# Tuning a minibinder against a PEP-CTERM protein

The target is a PEP-CTERM sorting domain-containing protein from Cellvibrionaceae.

Target sequence: MKAFMKTLLAGGALLAAASTTQAAVISINVFDDAAAAEALFLSKLNHHVTEDFENLPLHGFAQSHSNDQLAWVDTATTFQTSVGDFTLVTPGGTNAGDTERSTELKIEDSSTGEEGREVASGNWLDSNDAKKVQWNISIGGAPFNAIGFYLADANDQGARLILKLTDGSEVDATYQLTSALPNGNIKYITLTSDVSISSASLIFDTGYAARDGWGIDNVTVGQVPEPGTLLLLGLGLLGLGAARRRMRS

Starting binder: GTKAYLYIYDPETGKLILLDDGDKEEELDPSLIDPSKSGIYVFIIYDEDGNITRIIIHIIVAEDN

The two are predicted to dock like this:
């Protein structure tokens, strides 16, 4: 009885200590069951914008050529989207067998893109083997605290996260989004902050050993309810419920 | 069965240091996360076949007075 209650009180005391320190928590989740994760994530949002790239120009070469030669049109160094700008910062190097480099991003579909990169359906933004792609995150200047997206065919994909939070806190952190995975893998990635975000950049970086390119799609930016208040209420109710069940059994 | 691991990132070495393990996420001890200090914590969740099903990264930004 006393040991059980001490455990619950210790957990509550830890959360109370966290509430009294000026700390922000950024939580990043990488989900294997991507469609289920997206559905759950969207269900928690009060407001969001989702960019599906369907209204951006699909890159073409069929308009100009009918052979193996690449003649890219409608590519761009920066795509401006409803969730901010995606910019190719560092082009991919020459791979073995490649004699050409590209300095521009592409919008692809199943007819133009590499097999296994169509994440949700339709168009996606393709990295074009870039070493670095920067996403400056924005939904028309509105504050946000939640981000979700599909990432396809990303193996050992790193990211640098640069945030300024509304409480004046700053984040500049580098982390691994994915680990060694089979080709054609699809993940859903969420990022949430318990303090609202005033500005954000996510820099996708493939590191020194350039990997195959990757695709991003159904990029959602929005707001979940105030996490701190909901967390405190939720933990309080769970703690009381768990204590009562254990005492009764 | 399933497995769950909790690590802290060591920025001096670039390596993950194991803090806890269990059969599932709910068995990991949350008191090992110190919310008063800046740090990066990583959870890795495996299914019964040894495949990663979830990675969770908590980035804690504490004011350093």
């Amino acid at each position: 009885m006393k040991a059980f209650m001490k455990t619950l009180l210790a957990g509550g005391a830890l959360l109370a200590a966290a509430s009294t320190t000026q700390a922000a928590v950024i939580s990043i989740n990488v989900f294997d069951d991507a469609a289920a994760a997206e559905a759950l994530f969207l269900s928690k949002l009060n407001h969001h914008v989702t960019e599906d790239f369907e209204n951006l120009p699909l890159h073409g070469f069929a308009q100009s050529h009918s052979n193996d030669q690449l003649a890219w049109v409608d590519t761009a160094t920066t795509f401006q989207t409803s969730v901010g700008d995606f910019t190719l910062v560092t082009p991919g190097g020459t791979n073995a067998g490649d004699t050409e480099r590209s300095t521009e991003l592409k919008i692809e579909d199943s007819s133009t893109g590499e097999e296994g990169r169509e994440v949700a359906s339709g168009n996606w933004l393709d990295s074009n083997d870039a070493k670095k792609v920067q996403w400056n995150i924005s939904i028309g200047g509105a504050p946000f605290n939640a981000i979700g997206f599909y990432l396809a065919d990303a193996n050992d994909q790193g990211a640098r996260l640069i945030l300024k939070l509304t409480d004046g806190s700053e984040v500049d952190a580098t982390y691994q989004l994915t680990s060694a995975l089979p080709n054609g893998n699809i993940k859903y990635i969420t990022l949430t902050s318990d303090v609202s975000i005033s500005s954000a950049s996510l820099i996708f970086d493939t590191g020194y050993a350039a990997r195959d390119g990757w695709g991003i799609d159904n990029v959602t930016v929005g707001q979940v309810p105030e996490p701190g208040t909901l967390l405190l209420l939720g933990l309080g109710l769970l703690g009381l419920g768990a204590a009562r069940r254990r005492m009764r059994s | 069965g399933t497995k769950a691991y909790l690590y802290i990132y060591d920025p001096e070495t670039g390596k993950l240091i194991l803090l806890d393990d269990g059969d599932k996420e709910e068995e990991l001890d949350p008191s090992l996360i110190d919310p008063s200090k800046s740090g990066i914590y990583v959870f890795i969740i495996y299914d019964e076949d040894g495949n990663i099903t979830r990675i969770i990264i908590h980035i804690i930004v504490a004011e350093d007075n």

All structures and binding outcomes here are computational predictions, and none has been measured.

## Step 1: H58S

Problem: H58, on the binder's fourth strand, hydrogen-bonds to target S27. How does H58S alter predicted recognition of the target?

Solution: Recognition worsens in the model, so the starting design remains the current lead. No reliable binding pose emerges, perhaps because serine is too short to replace histidine's ring.

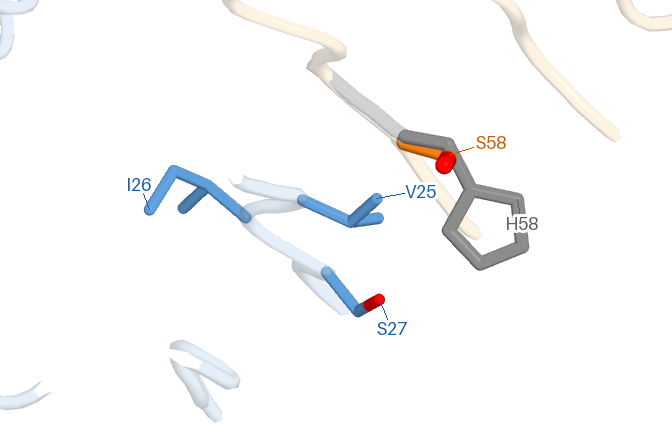
H58S overlaid on the earlier pose near target V25, I26 and S27, with the old side chain gray, the new one orange and target residues blue. Each close-up shows one of several predicted models, with close polar atoms joined by dashes; the text goes by what most predictions agree on, which may be fewer bonds.

## Step 2: L16F+V61E

Problem: Binder L16, on strand 2, has no consistent target contact, while V61, on strand 4, pairs its backbone with target A24. Would L16F+V61E be a step backward?

Solution: Yes, predicted binding worsens sharply, and no dependable pose remains. Glutamate may unsettle the strand pairing, but the two mutations' effects cannot be separated.

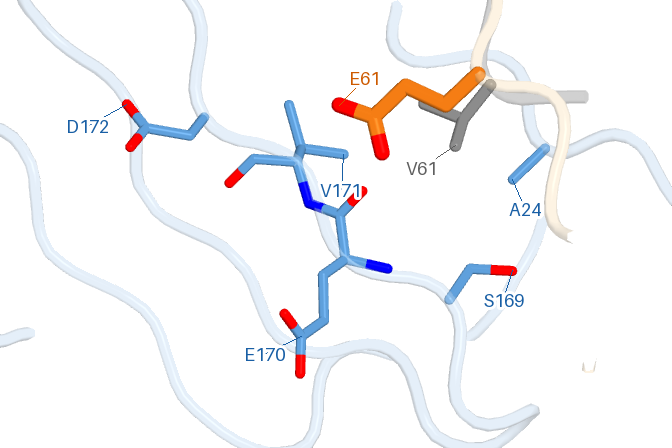
V61E overlaid on the earlier pose near target A24, S169, E170 and D172.

## Step 3: H58W

Problem: H58W puts a larger ring where the binder hydrogen-bonds to target S27. Is binding expected to be weaker or stronger?

Solution: Much weaker, the model predicts. The binder cannot be placed with confidence, possibly because tryptophan crowds the neighbouring target strand.

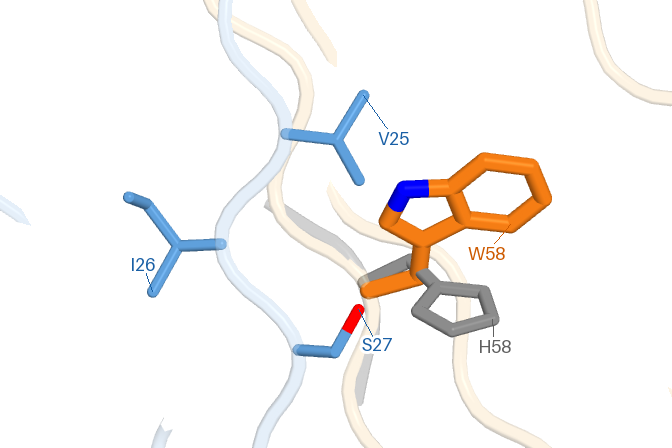
H58W overlaid on the earlier pose near target V25, I26 and S27.

## Step 4: I56H

Problem: Binder I56, on strand 4, rests against target N29. Is I56H an upgrade over the current lead?

Solution: No, it is a predicted downgrade. Histidine still meets N29, but the binder shifts. Isoleucine, branched near the backbone, probably supports the strand better.

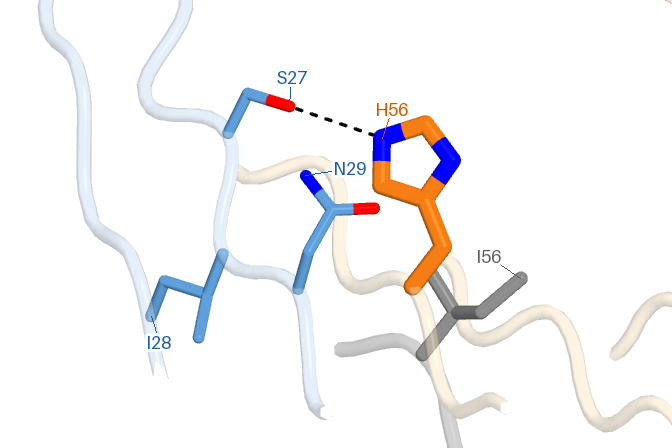
I56H beside target S27, I28 and N29.

## Step 5: P35A+S36A

Problem: In a binder loop, P35 lies against target L14, while S36 has no regular partner. How does P35A+S36A alter recognition?

Solution: Predicted recognition is essentially unchanged, and the current lead stays. The pose moves and binder A35 grazes target A23, suggesting that the L14 contact is dispensable.

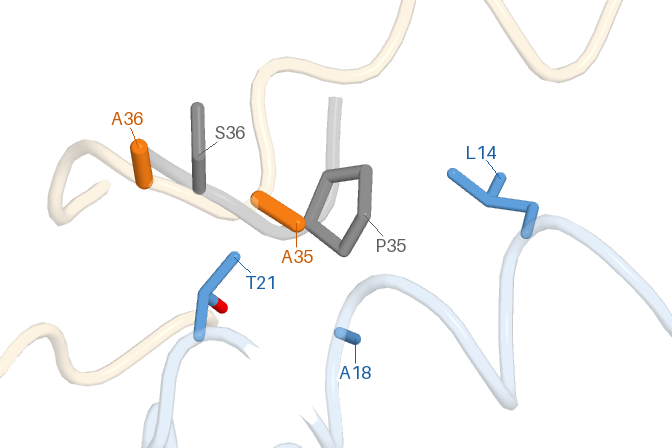
P35A+S36A with target L14, A18 and T21.

## Step 6: I60R

Problem: Binder I60, on strand 4, only brushes target A24 and V25. Would I60R set the binder back?

Solution: Yes, computed binding is far worse, with no credible pose. A long, charged arginine probably fits poorly beside these nonpolar residues, however light the original contact.

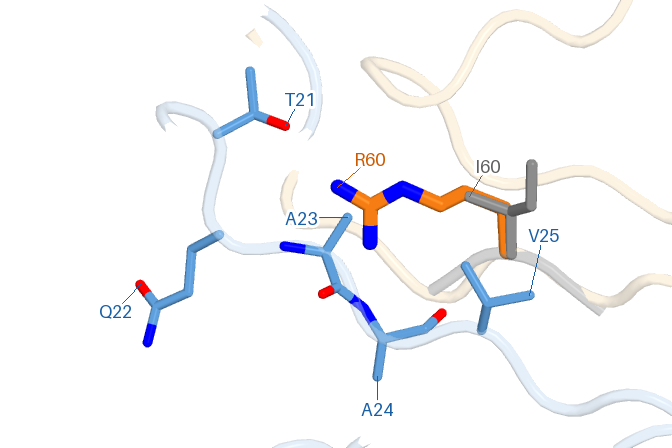
I60R overlaid on the earlier pose near target A23, A24 and V25.

## Step 7: A62E

Problem: Binder A62, in the loop after strand 4, lightly touches target A23. Weaker or stronger: the binder with A62E?

Solution: Weaker, by prediction. The binder repositions, and glutamate merely skims target A23 and S169, so it may bring charge to the interface without a compensating partner.

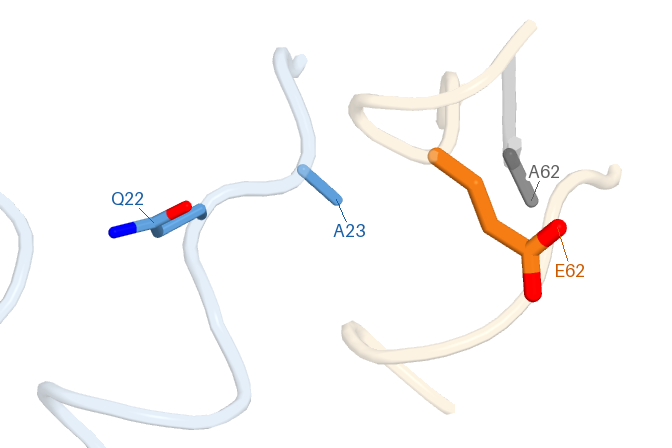
A62E beside target Q22 and A23.

## Step 8: H58D

Problem: H58D replaces the binder's hydrogen-bond partner for target S27 with an acid. Is it an upgrade?

Solution: No, it is a large predicted downgrade, and no trustworthy pose appears. Aspartate can accept hydrogen bonds, but its short reach and negative charge may suit this site poorly.

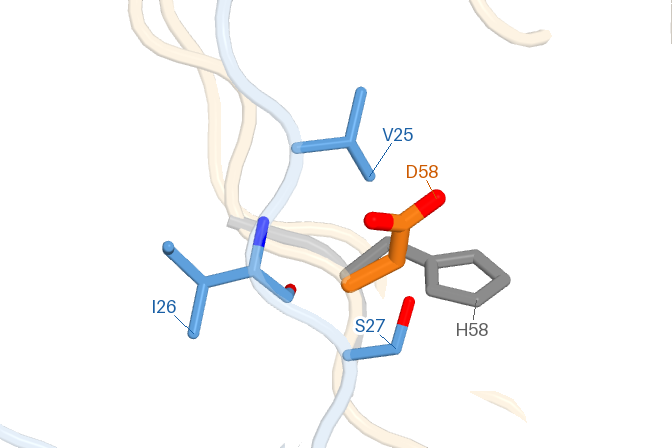
H58D overlaid on the earlier pose near target V25, I26 and S27.

## Step 9: I55M+E63P

Problem: Binder I55, on strand 4, packs against target V30 and pairs with its backbone. Binder loop residue E63 leans on target Q22. How does I55M+E63P alter recognition?

Solution: Modelled recognition improves, and this variant becomes the current lead. In an adjusted pose, M55 keeps both V30 interactions and reaches target L177, while P63 lies along target T20 through A23. Binder I59 also gains target V171. Methionine's reach and proline's rigidity may both help, though neither is tested alone.

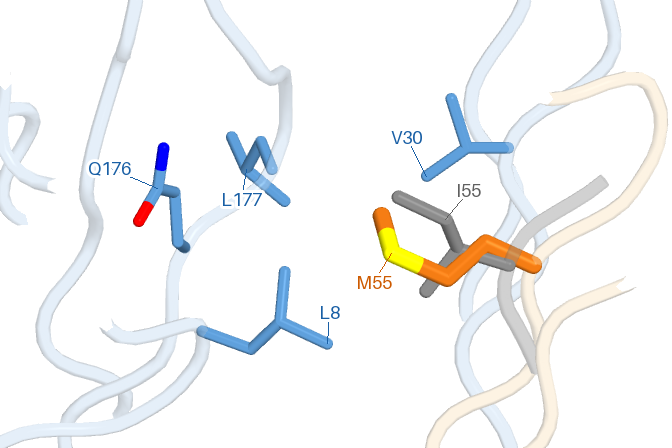
I55M, with the old binder overlaid on the new pose, near target L8, V30 and L177.

## Step 10: P35L

Problem: In the current lead, binder P35 just grazes target A23. Would P35L be a step backward?

Solution: No, it is a predicted step forward, and L35 is kept. Leucine brushes target A23 and V25, while binder P30 and Y46 gain target M247 and F4, respectively. The benefit may be partly indirect, as a loop freed of this proline settles differently.

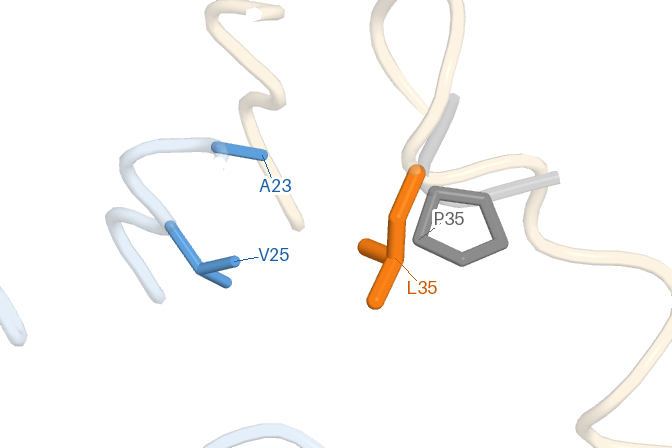
P35L beside target A23 and V25.

## Step 11: T53L+H58N

Problem: On binder strand 4, T53 lightly contacts target V30 and D32, and H58 bonds to target S27. Weaker or stronger: the binder with T53L+H58N?

Solution: Weaker in the prediction, so both are dropped. L53 keeps the faint contacts. N58 retains the S27 bond, and also packs against target L233 and hydrogen-bonds to its backbone. However, the pose changes and binder Y9 loses target A10 and G11. That loss may outweigh the gains, but neither mutation can be singled out.

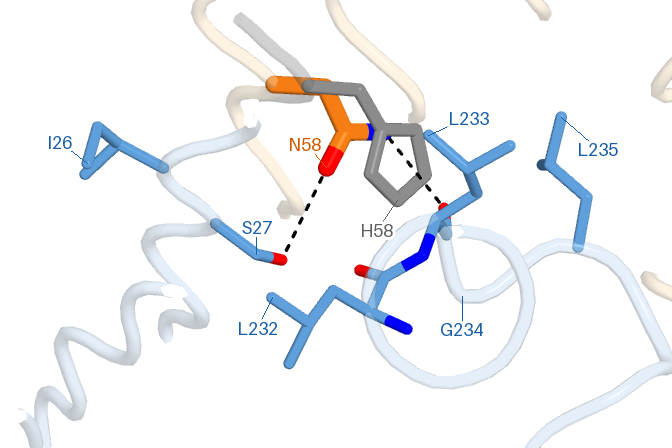
H58N near target S27, L232 and L233.

## Step 12: L35V

Problem: Binder L35 sits loosely against target A23 and V25. Is L35V an upgrade over the current lead?

Solution: No, it is a computed downgrade. Valine meets target A243 instead, while binder Y9 loses target A10 and G12, and binder P30 loses target M247. The shorter side chain may seat the loop less favorably.

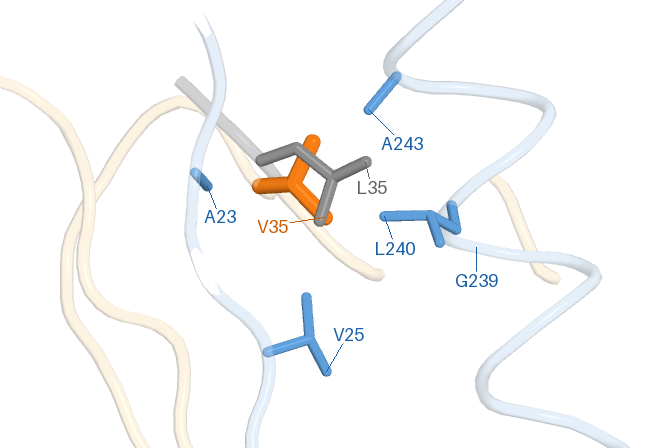
L35V with target A23, V25 and A243.

## Step 13: I59W

Problem: Binder I59, on strand 4, nestles among target L15, I26 and V171 and pairs with the I26 backbone. How does I59W alter recognition?

Solution: Predicted recognition worsens greatly, leaving no convincing pose. Tryptophan is probably too bulky for this hydrophobic niche and may pry the strands apart.

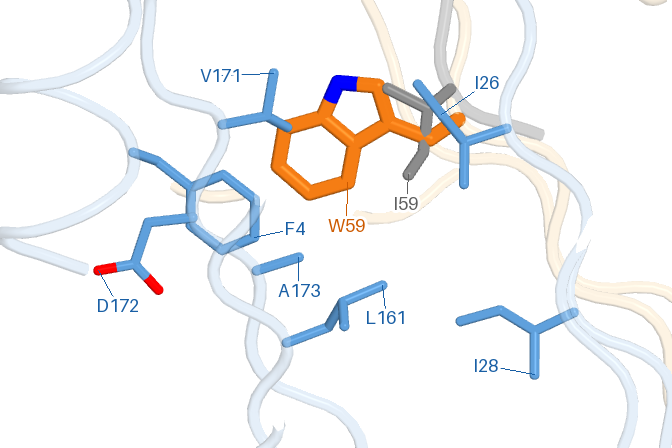
I59W among target I26, I28, L161 and V171.

## Step 14: Y7Q

Problem: Binder Y7, on strand 1, presses against target M5. Would Y7Q be a step backward?

Solution: Yes, expected binding falls steeply. Glutamine finds no lasting contact, the binder moves, and its Y9 loses target A10 and G11. The aromatic ring likely anchors this region against methionine, which a smaller, polar amide does poorly.

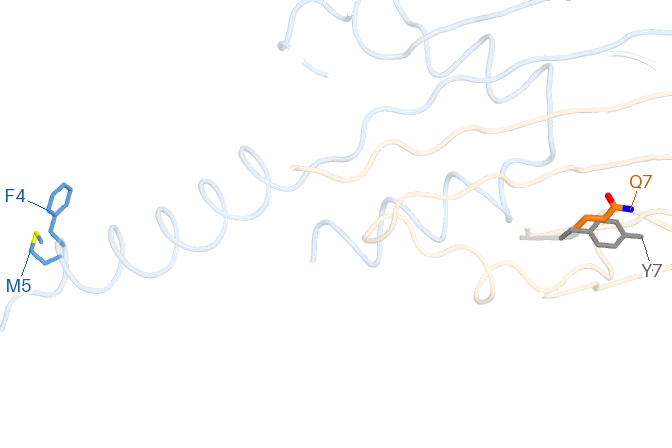
Y7Q beside target F4 and M5.

## Step 15: F43I

Problem: Binder F43, on strand 3, makes no persistent target contact. Weaker or stronger: the binder with F43I?

Solution: Stronger, the model predicts, and I43 is kept. It has no steady contact either, so local contacts do not explain the result. As the pose shifts, binder I33 and L35 gain target L233 and T229, respectively, and binder Y9 trades packing against target A10 and G11, and a bond to G12, for target L9. The smaller side chain may act by repacking the binder itself.

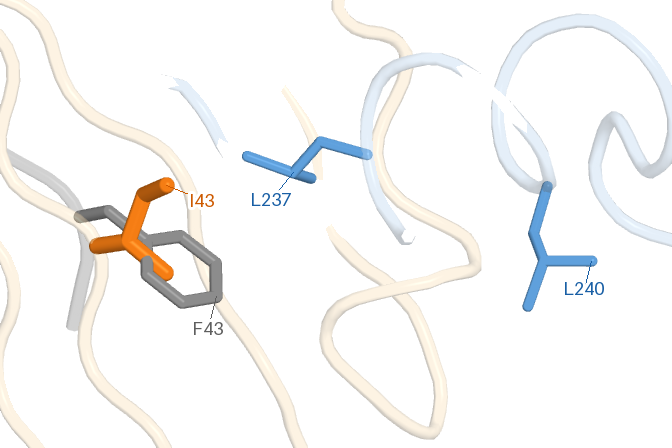
F43I with target L237 and L240.

## What this target wants

The best design carries I55M+E63P+P35L+F43I. Its interface is confidently modelled, and it is predicted to bind far better than the start.

Final binder: GTKAYLYIYDPETGKLILLDDGDKEEELDPSLIDLSKSGIYVIIIYDEDGNITRMIIHIIVAPDN

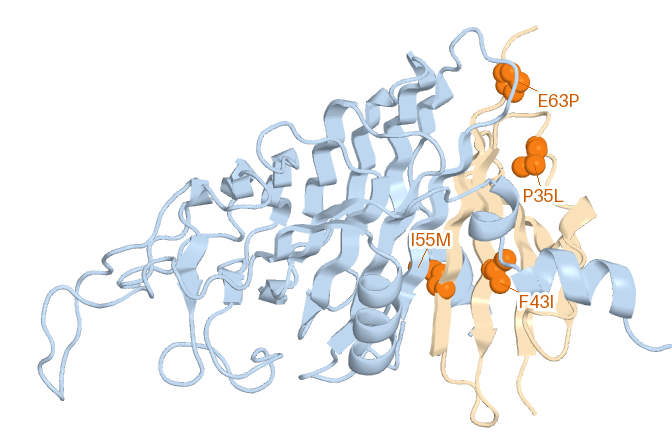
The final complex, with the target pale blue, the binder pale orange and side chains that differ from the start as orange spheres.

The predictions favor a binder strand whose positions 53, 55, 57, 59 and 61 pair backbones with target D32, V30, I28, I26 and A24. Along it, they favor mostly nonpolar side chains, with isoleucine at 56, 59 and 60, and M55 together with P63 in the following loop. Facing target S27, binder H58 fares better than every variant that replaces it.

Beyond that strand, they favor aromatic Y7 against target M5, leucine at binder position 35 near target T229, and isoleucine at binder position 43. They argue against tryptophan at binder positions 58 and 59, and against the charges tried at 58, 60 and 62, even where the original residue hardly meets the target.